# Fitting an antibody Fv to a DUF4829 domain-containing protein

This site on a DUF4829 domain-containing protein from Acetoanaerobium posed a problem of mixed chemistry. Its strands placed aromatic and aliphatic side chains right beside charged ones, so a binder had to cover greasy surface without stranding polar groups away from water.

Target sequence: MENSEALKVLHHLEDLLKQEDNKAIYDLMTHDFKSRVGMDHYLRLEKYRLNLSLPLCLVHIYEASDEKMMLRVKQESKSDHESFANILFVKEEEMWKLSGVLT

Starting Fv: VH: QVQLVQSGAEVKKPGSSVKVSCKASGGSFSNYPISWVRQAPGQGLEYLGEVVPGSGSANYNKKFKGRVTITADKSTSTAYMELSSLRSEDTAVYYCARNDLSIEDFDYKISYWGQGTMVTVSS VL: DVVMTQSPLSLPVTLGQPASISCRSSQSLLNFNGNNLLNWFQQRPGQSPRRLIYKASTRASGVPDRFSGSGSGTDFTLKISRVEAEDVGVYYCMQSVNLLLTFGQGTKLEIK

In silico complex, binder last:
């Protein structure tokens, strides 16, 4: 997996977050997530908001394959301390889908 | 057969620093975070932070207010934890542990622990 | 920070009897994928901790089936169906729902 593909996927997510386009973020979710959480519930409930502070900076790729990509990113912090998150993408039907965020 | 072998016990004076090493063997070093956890005598477990050896990216428990530094040396497969401005309250056993990241569960699994290093801070 | 609260802190048990340990978190441990990221560790006297349970209810490899975990959200329980002498030690819950890992205070299990 090249850094350029990881950056493209991360920048796409960042653009959706910047626009606050939660419908588009829902469409980015995996089939498994969508089978458990409907669009209406996703849009209404605060617990489904991704807790990511922009901008995001790619720091490390834990795993990258044709099927899975787990990234560590640095995110904006209002404190003196650096803030990080881990983001997991999986490939479904030729598209990278968001599978998890750990903050 | 992943193994984490830590450096030996240390006796330190207040105000000094200690650096504990954790040598990993039997697996990939770069791909797994190394965490540090301490345990004061008769007390519970307390998380200090972690380092990702491949990038050197470290994440810290802010309780230690910049007194802790966690690093890794890929060439020797060794992680380090340094604690500065030591106080008597820092007397504890310090453990390193390897986090096995689970992509399927998207979870940290602390699967392997070092043997512990006793650090005694006394006048 | 996610605060983890265990009860009881001291648990004397008769050999062969069941034991139950409670862990409560200050916020939900349910992650994006629908897993409860609650872990249980056992620390025998003089030893490093070892993992017993992850994802609230999944036993780690090599852990006897007399150990079981349950719970969801903020309330979790570790049970030992029949306590054996080798079970003496301190038990800790730990959340892994965020990068800053936090532990409960520990429960000391003793044979009375």
């Amino acid at each position: 997996m090249e850094n350029s593909e990881a950056l493209k996927v991360l920048h796409h997510l960042e653009d959706l977050l910047k626009q606050e386009d939660n419908k588009a973020i829902y469409d980015l979710m995996t089939h498994d997530f969508k089978s458990r959480v409907g669009m209406d519930h996703y849009l209404r409930l605060e617990k489904y908001r991704l807790n990511l502070s922009l901008p995001l900076c790619l720091v490390h790729i834990y795993e990258a394959s044709d099927e899975k990509m787990m990234l560590r990113v640095k995110q904006e912090s209002k404190s003196d301390h650096e803030s990080f998150a881990n983001i997991l993408f999986v490939k479904e039907e030729e598209m990278w889908k968001l599978s998890g965020v750990l903050t | 057969q992943v193994q984490l072998v830590q450096s030996g016990a240390e006796v330190k004076k207040p105000g000094s620093s200690v650096k504990v090493s954790c040598k990993a063997s039997g697996g990939s070093f770069s791909n797994y975070p190394i965490s540090w956890v301490r345990q004061a005598p008769g007390q519970g477990l307390e998380y200090l932070g972690e380092v990702v050896p491949g990038s050197g990216s470290a994440n810290y428990n802010k309780k230690f207010k910049g007194r802790v530094t966690i690093t890794a040396d890929k060439s020797t497969s060794t992680a380090y934890m340094e604690l500065s401005s030591l106080r008597s309250e820092d007397t504890a056993v310090y453990y390193c542990a390897r986090n096995d990241l689970s992509i399927e569960d998207f979870d940290y699994k602390i699967s392997y622990w070092g043997q512990g290093t006793m650090v005694t801070v006394s006048s | 920070d996610v605060v983890m609260t265990q009860s009881p802190l001291s648990l004397p048990v008769t050999l062969g009897q069941p034991a139950s340990i409670s862990c409560r978190s200050s916020q939900s441990l349910l992650n994006f994928n629908g897993n409860n990221l609650l872990n249980w560790f056992q620390q025998r006297p003089g030893q490093s901790p070892r993992r017993l349970i992850y994802k609230a209810s999944t036993r780690a490899s090599g852990v006897p089936d007399r150990f079981s975990g349950s719970g969801s959200g903020t309330d979790f329980t570790l049970k030992i169906s029949r306590v054996e002498a080798e079970d003496v030690g301190v038990y800790y819950c730990m959340q892994s729902v965020n990068l800053l890992l936090t532990f409960g205070q520990g429960t000391k299990l003793e044979i009375k």

All structures and outcomes were computed rather than measured, with each verdict drawn from comparing the scores of predicted interfaces. Binder residues are labelled VH or VL, and unlabelled residues belong to the target. Numbering is sequential along each chain.

## Variant 1

VH I103V + VL F32M was superior to the starting design by the score and was carried forward. In CDR-H3, the valine kept the isoleucine's contacts with E63, K68 and M70 but let go of L88. In CDR-L1, the methionine gave up F33 and L50 while still lying against M29, L98, S99 and G100, its backbone hydrogen-bonded to R36. Slimmer side chains may have settled more easily here, though neither mutation was tested alone.

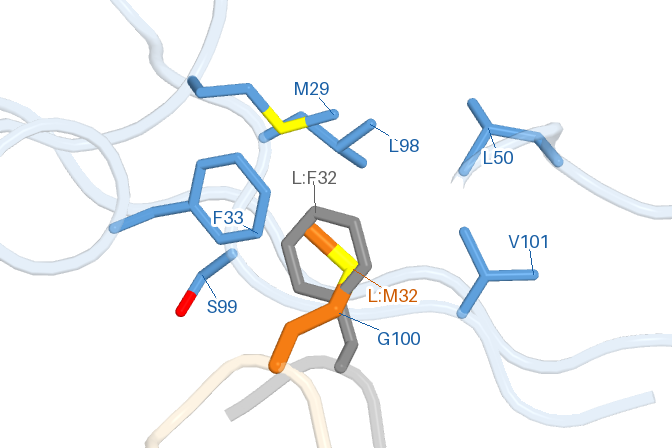
VL F32M, with the old side chain gray, the new one orange, and target residues including M29, F33, L50 and L98 blue. Throughout, dashed lines are the polar contacts of just the one model drawn; the description keeps to bonds found in a majority of the models.

## Variant 2

By the score, VH A58I + VH F106V + VL M32L was inferior to the best design so far and was dropped. The CDR-H3 phenylalanine had spanned M70, N86 to L88 and G100 to L102, whereas valine reached only L88, G100 and L102. VL L32 kept the backbone bond to R36 but rested only on G100, and VH I58 stayed peripheral. Thinner hydrophobic packing was the likely cost.

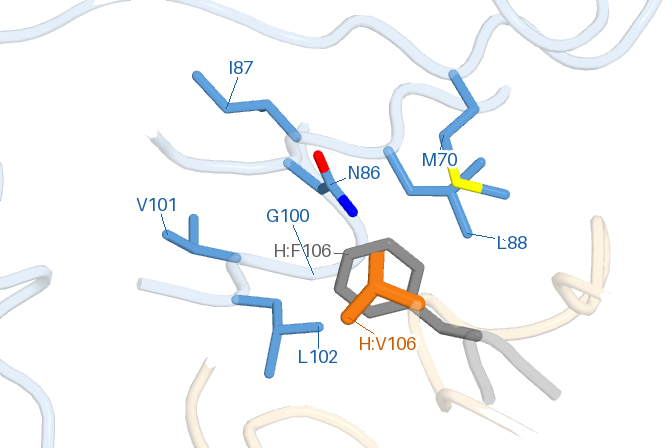
VH F106V among target M70, N86, L88 and L102.

## Variant 3

VH E50I + VH F106L scored as far inferior and was discarded. The complex could not be placed reliably, so the new contacts were unknown. Isoleucine could not replace the salt bridge from VH E50 to R72, and leucine offered less surface than the ring of VH F106. Either loss could have mattered.

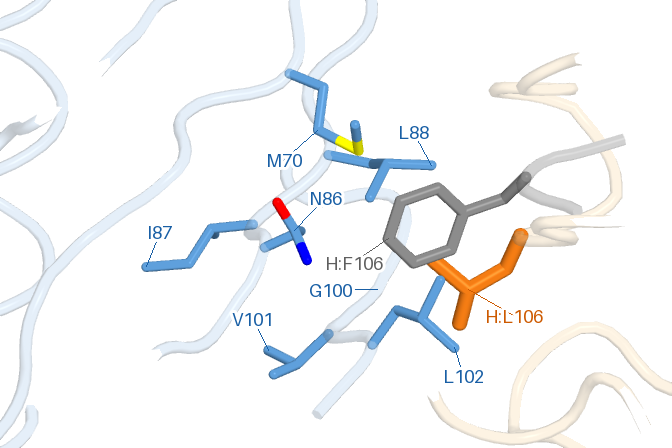
VH F106L with target M70, I87, L88 and V101.

## Variant 4

The CDR-L3 pair VL V97I + VL N98Q was superior by the score and became part of the best design so far. Both positions only grazed L102 before and after, and the longer glutamine also brushed T103. A little extra reach toward the target's C-terminus may have helped, but such faint contacts explained little.

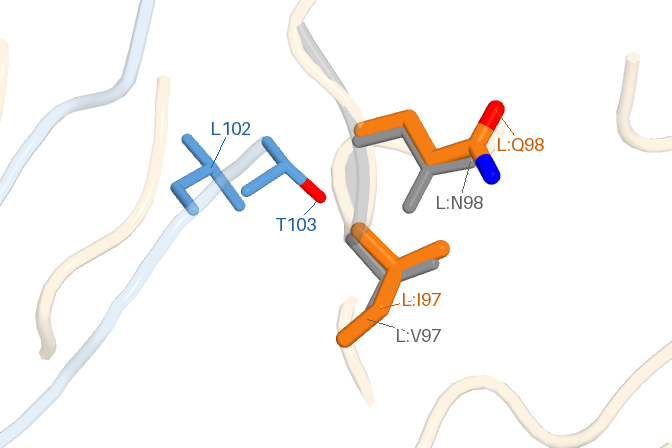
VL V97I + VL N98Q beside target L102 and T103.

## Variant 5

VH V52H + VH A58K + VH F106M was far inferior by the score and was not kept. Methionine reached the same residues as the phenylalanine, and the lysine merely skimmed E82 and F84. In CDR-H2, histidine retained H60 and Y62 but lost the valine's contact with R72. Nearby, VH N31 lost its hydrogen bonds to H60 and the Y62 backbone, and VH P33 came off Y62, suggesting that the larger histidine crowded this corner.

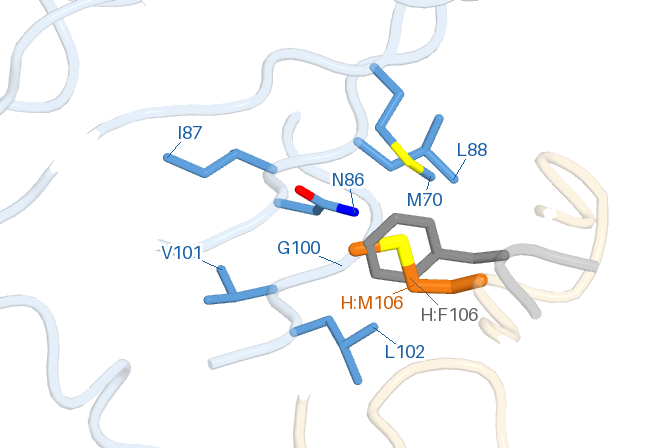
VH F106M among target M70, N86, L88 and L102.

## Variant 6

The score rated VH G54F + VH A58L + VH L101T inferior, so variant 4 stood. The new CDR-H2 ring leaned on H60, which glycine had hardly reached, while VH L58 stayed marginal. VH T101 still met Y62 and M70, though with a polar group perhaps less suited to them. VH K65 gained H81, but VH V52 slipped off R72 and VH N59 off F84.

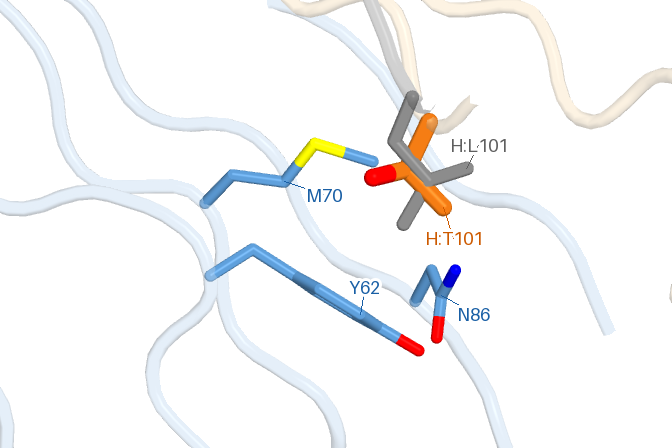
VH L101T near target Y62, M70 and N86.

## Variant 7

VH V103F + VL I97M came out inferior by the score and was set aside. Phenylalanine added L88 to the valine's contacts with E63, K68 and M70, and methionine grazed L102 as isoleucine had. VL N33 lost a hydrogen bond to S99. Together with variant 1, this hinted that extra bulk at VH 103 was unhelpful.

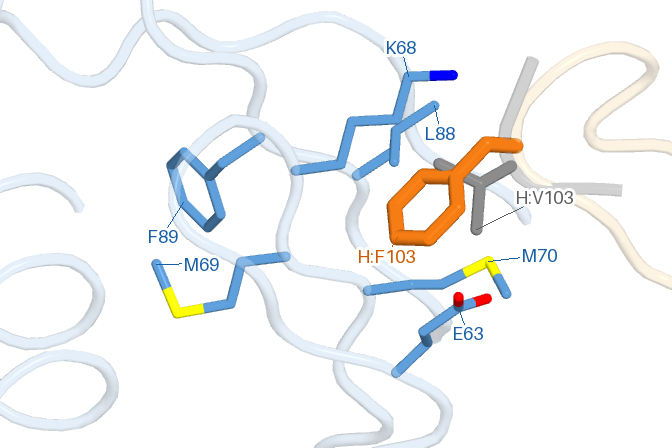
VH V103F with target E63, K68, M70 and L88.

## Variant 8

VH Y32K + VL G34P + VL L37A was superior by the score, and all three mutations were kept. The CDR-L1 proline settled against R36, which glycine had only brushed, and may also have stiffened the loop. The other two positions had no stable target contact before or after.

The interface shifted elsewhere too. The VH S57 backbone hydrogen-bonded to R72, VH N59 bonded to the F84 backbone, and VH Y60 met H81. In exchange, VH E104 lost its salt bridge with K68, VH Y108 left L102, and VL N33 lost its bond to S99. No single mutation could be credited.

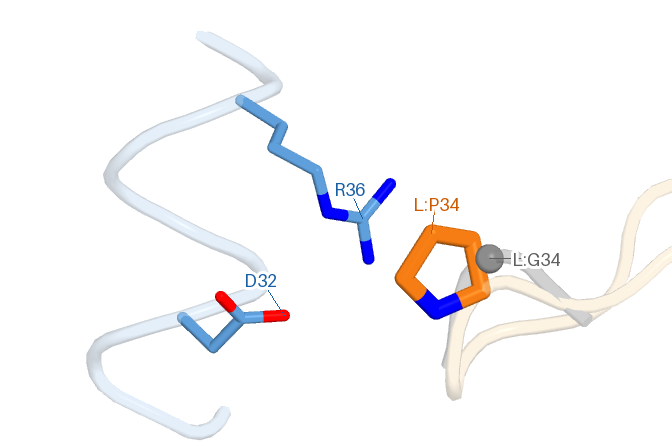
VL G34P beside target D32 and R36.

## Variant 9

Against the new best design so far, VH N31Y + VH S55T + VH L101V scored as far inferior and was dropped. The CDR-H1 asparagine had hydrogen-bonded to H60 and the Y62 backbone, but tyrosine scarcely reached either residue. VH T55 still met H60, and VH V101 still met Y62 and M70, yet VH V52 and VH S57 lost interactions with R72. Losing the compact amide's bonds plausibly contributed.

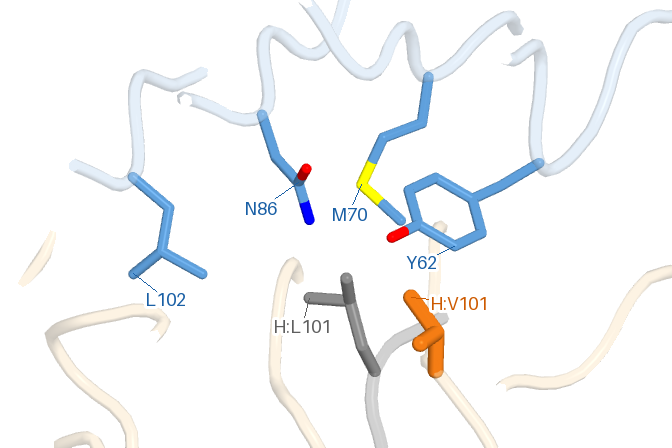
VH L101V with target Y62, M70, N86 and L102.

## Variant 10

VH A58T + VH L101F + VL M32F was far inferior by the score and went no further. The VL ring lay on F33, Y48 and L50, abandoning the methionine's patch around M29 and S99 and the backbone bond to R36. VH F101 added N86 to the leucine's Y62 and M70 contacts, but VH N31 came away from Y62. VH T58 remained peripheral. Both rings may have gained surface at the expense of better-placed contacts.

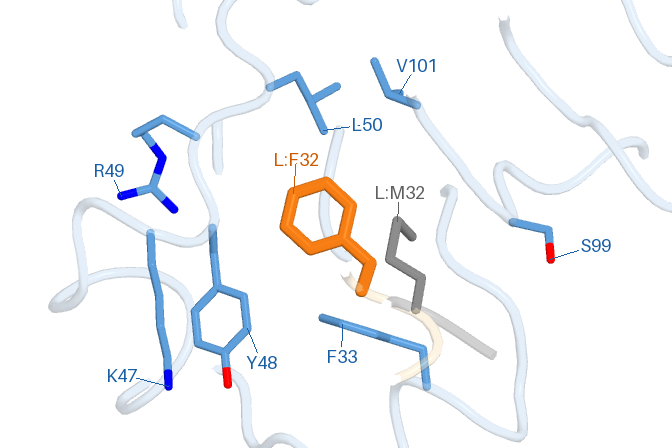
VL M32F near target F33, Y48 and L50.

## Variant 11

The score put VH G54H + VL I97Y down as far inferior, leaving variant 8 in place. Histidine made fuller contact with H60 than glycine had, while tyrosine, like isoleucine, only skimmed L102. VH S55 lost H60, and the backbone-mediated bonds from VH S57 to R72 and VH N59 to F84 disappeared. As in variant 6, a side chain at VH 54 may have displaced CDR-H2.

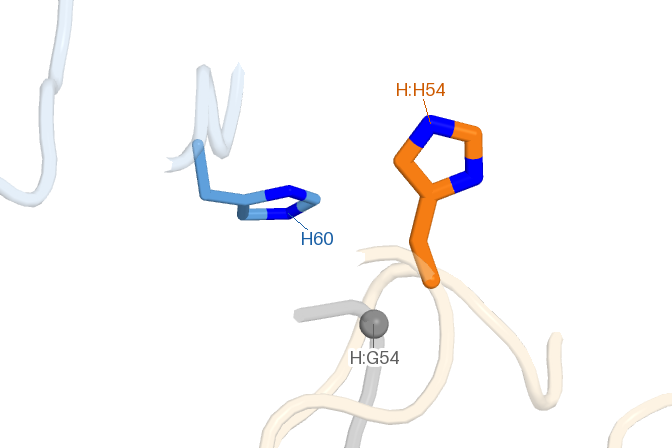
VH G54H beside target H60.

## Variant 12

VH L101F + VL M32F + VL I97H proved far inferior by the score and was discarded. VL F32 again moved to F33, Y48 and L50, this time also touching V101 and retaining the R36 bond. VH F101 kept the leucine's partners, and VL H97 stayed at the fringe of L102. The VH contacts gained in variant 8 were lost. The shared result with variant 10 cast suspicion on the two phenylalanines without separating them.

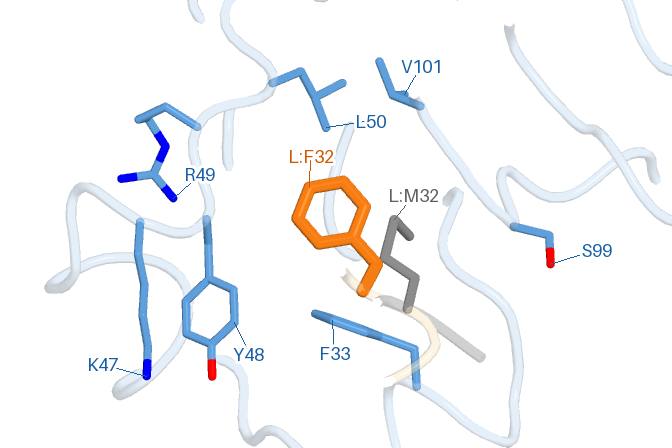
VL M32F with target F33, Y48, L50 and V101.

## Variant 13

By the score, VH V52I + VH V103I + VH D107T was far inferior, and it was not adopted. VH I52 kept H60, Y62 and R72, and threonine grazed L102 as aspartate had. VH V103 by now reached L88 as well as E63, K68 and M70, and isoleucine dropped K68. VH Y108 gained hydrogen bonds to N86 and the T103 backbone, which apparently did not offset the loosening of VH S57 and VH N59 around R72 and F84.

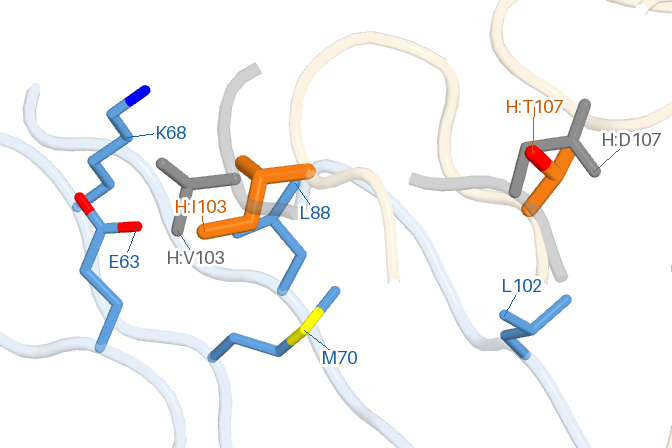
VH V103I + VH D107T among target E63, K68, M70, L88 and L102.

## Variant 14

VH V103I + VH D107T was likewise far inferior by the score and was dropped, showing that the previous setback did not require VH V52I. Both mutated positions kept their partners, so local contacts gave no explanation. VH Y108 traded its hydrogen bond with R72 for one with N86, and the backbone-mediated bonds to R72 and F84 went again. Altered CDR-H3 shape or charge was a possible cause.

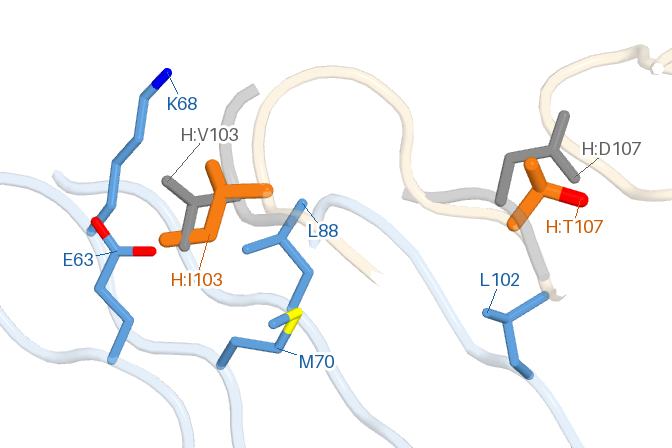
VH V103I + VH D107T with target E63, K68, M70, L88 and L102.

## Variant 15

VL M32E + VL I97L scored as far inferior and was left behind. No dependable arrangement of the complex emerged. VL I97 had made only glancing contact with L102, whereas VL M32 had nestled against M29 and L98. The cost of burying a carboxylate in that largely nonpolar spot seemed the likelier cause.

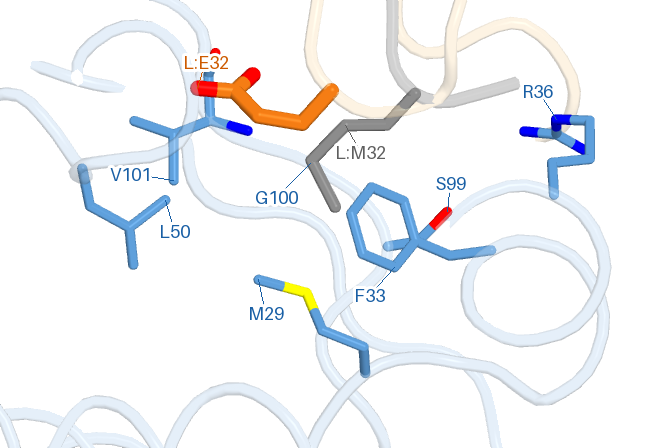
VL M32E with target M29, F33, R36 and S99.

## Variant 16

The score was far inferior for VH E50Q + VH S55H + VL M32S, which was not retained. Neutral glutamine reduced the R72 salt bridge to a faint touch. Serine hydrogen-bonded to the S99 backbone but gave up the methionine's packing and R36 bond. VH H55 added V59 to its H60 contact, and VH E104 regained K68, but these gains probably could not repay the lost charge pair and hydrophobic cover.

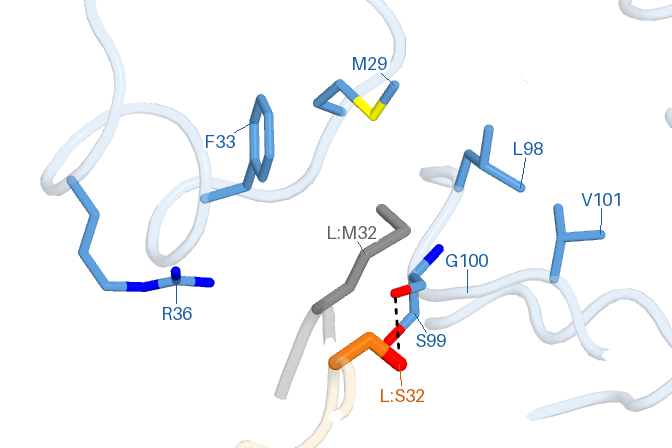
VL M32S near target M29, R36, L98 and S99.

## Variant 17

VH V103H + VH F106V + VH D107Y was inferior by the score and was not kept. Histidine exchanged the valine's packing for a hydrogen bond to E63 and another, through its backbone, to K68. VH V106 this time retained all the ring's partners, and tyrosine went beyond the aspartate's light touch to cover L102 and bond to the V101 backbone. The VH contacts gained in variant 8 vanished, however, perhaps outweighing these additions.

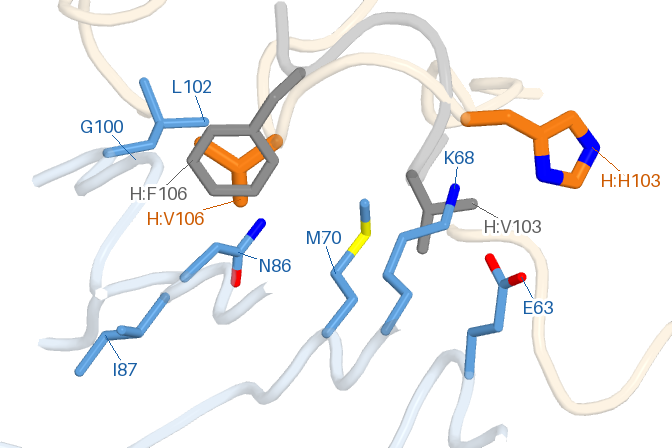
VH V103H + VH F106V among target E63, K68, M70 and L102.

## What this target wants from a binder

Variant 8 was the overall best, far superior to the start by the score and with a confidently predicted interface. It carried VH Y32K + VH I103V + VL F32M + VL G34P + VL L37A + VL V97I + VL N98Q.

Final Fv: VH: QVQLVQSGAEVKKPGSSVKVSCKASGGSFSNKPISWVRQAPGQGLEYLGEVVPGSGSANYNKKFKGRVTITADKSTSTAYMELSSLRSEDTAVYYCARNDLSVEDFDYKISYWGQGTMVTVSS VL: DVVMTQSPLSLPVTLGQPASISCRSSQSLLNMNPNNALNWFQQRPGQSPRRLIYKASTRASGVPDRFSGSGSGTDFTLKISRVEAEDVGVYYCMQSIQLLLTFGQGTKLEIK

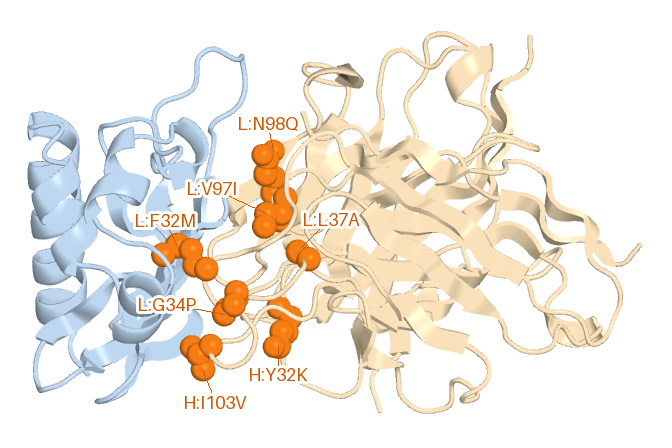
The final complex, with the target pale blue, the binder pale orange, and side chains that differ from the start as orange spheres.

Because mutations came in groups, preferences at single positions remained inferences. For the nonpolar surface, the predictions favored phenylalanine at VH 106 across M70, L88 and L102, leucine at VH 101 on Y62 and M70, and a small valine at VH 103. They also favored a flexible methionine at VL 32 against M29 and L98, with proline at VL 34 on R36.

For the polar groups, they favored glutamate at VH 50 opposite R72 and asparagine at VH 31 bonded to H60 and the Y62 backbone. A compact VH V52 sat beside these, while VH S57 and VH N59 supplied hydrogen bonds to R72 and F84.

The predictions disfavored designs that neutralized VH 50, replaced the ring at VH 106, enlarged VH 54 or VH 103, or put an aromatic, acidic or small polar residue at VL 32. New local contacts generally did not pay when CDR-H2 lost part of its modelled hold on R72 and F84.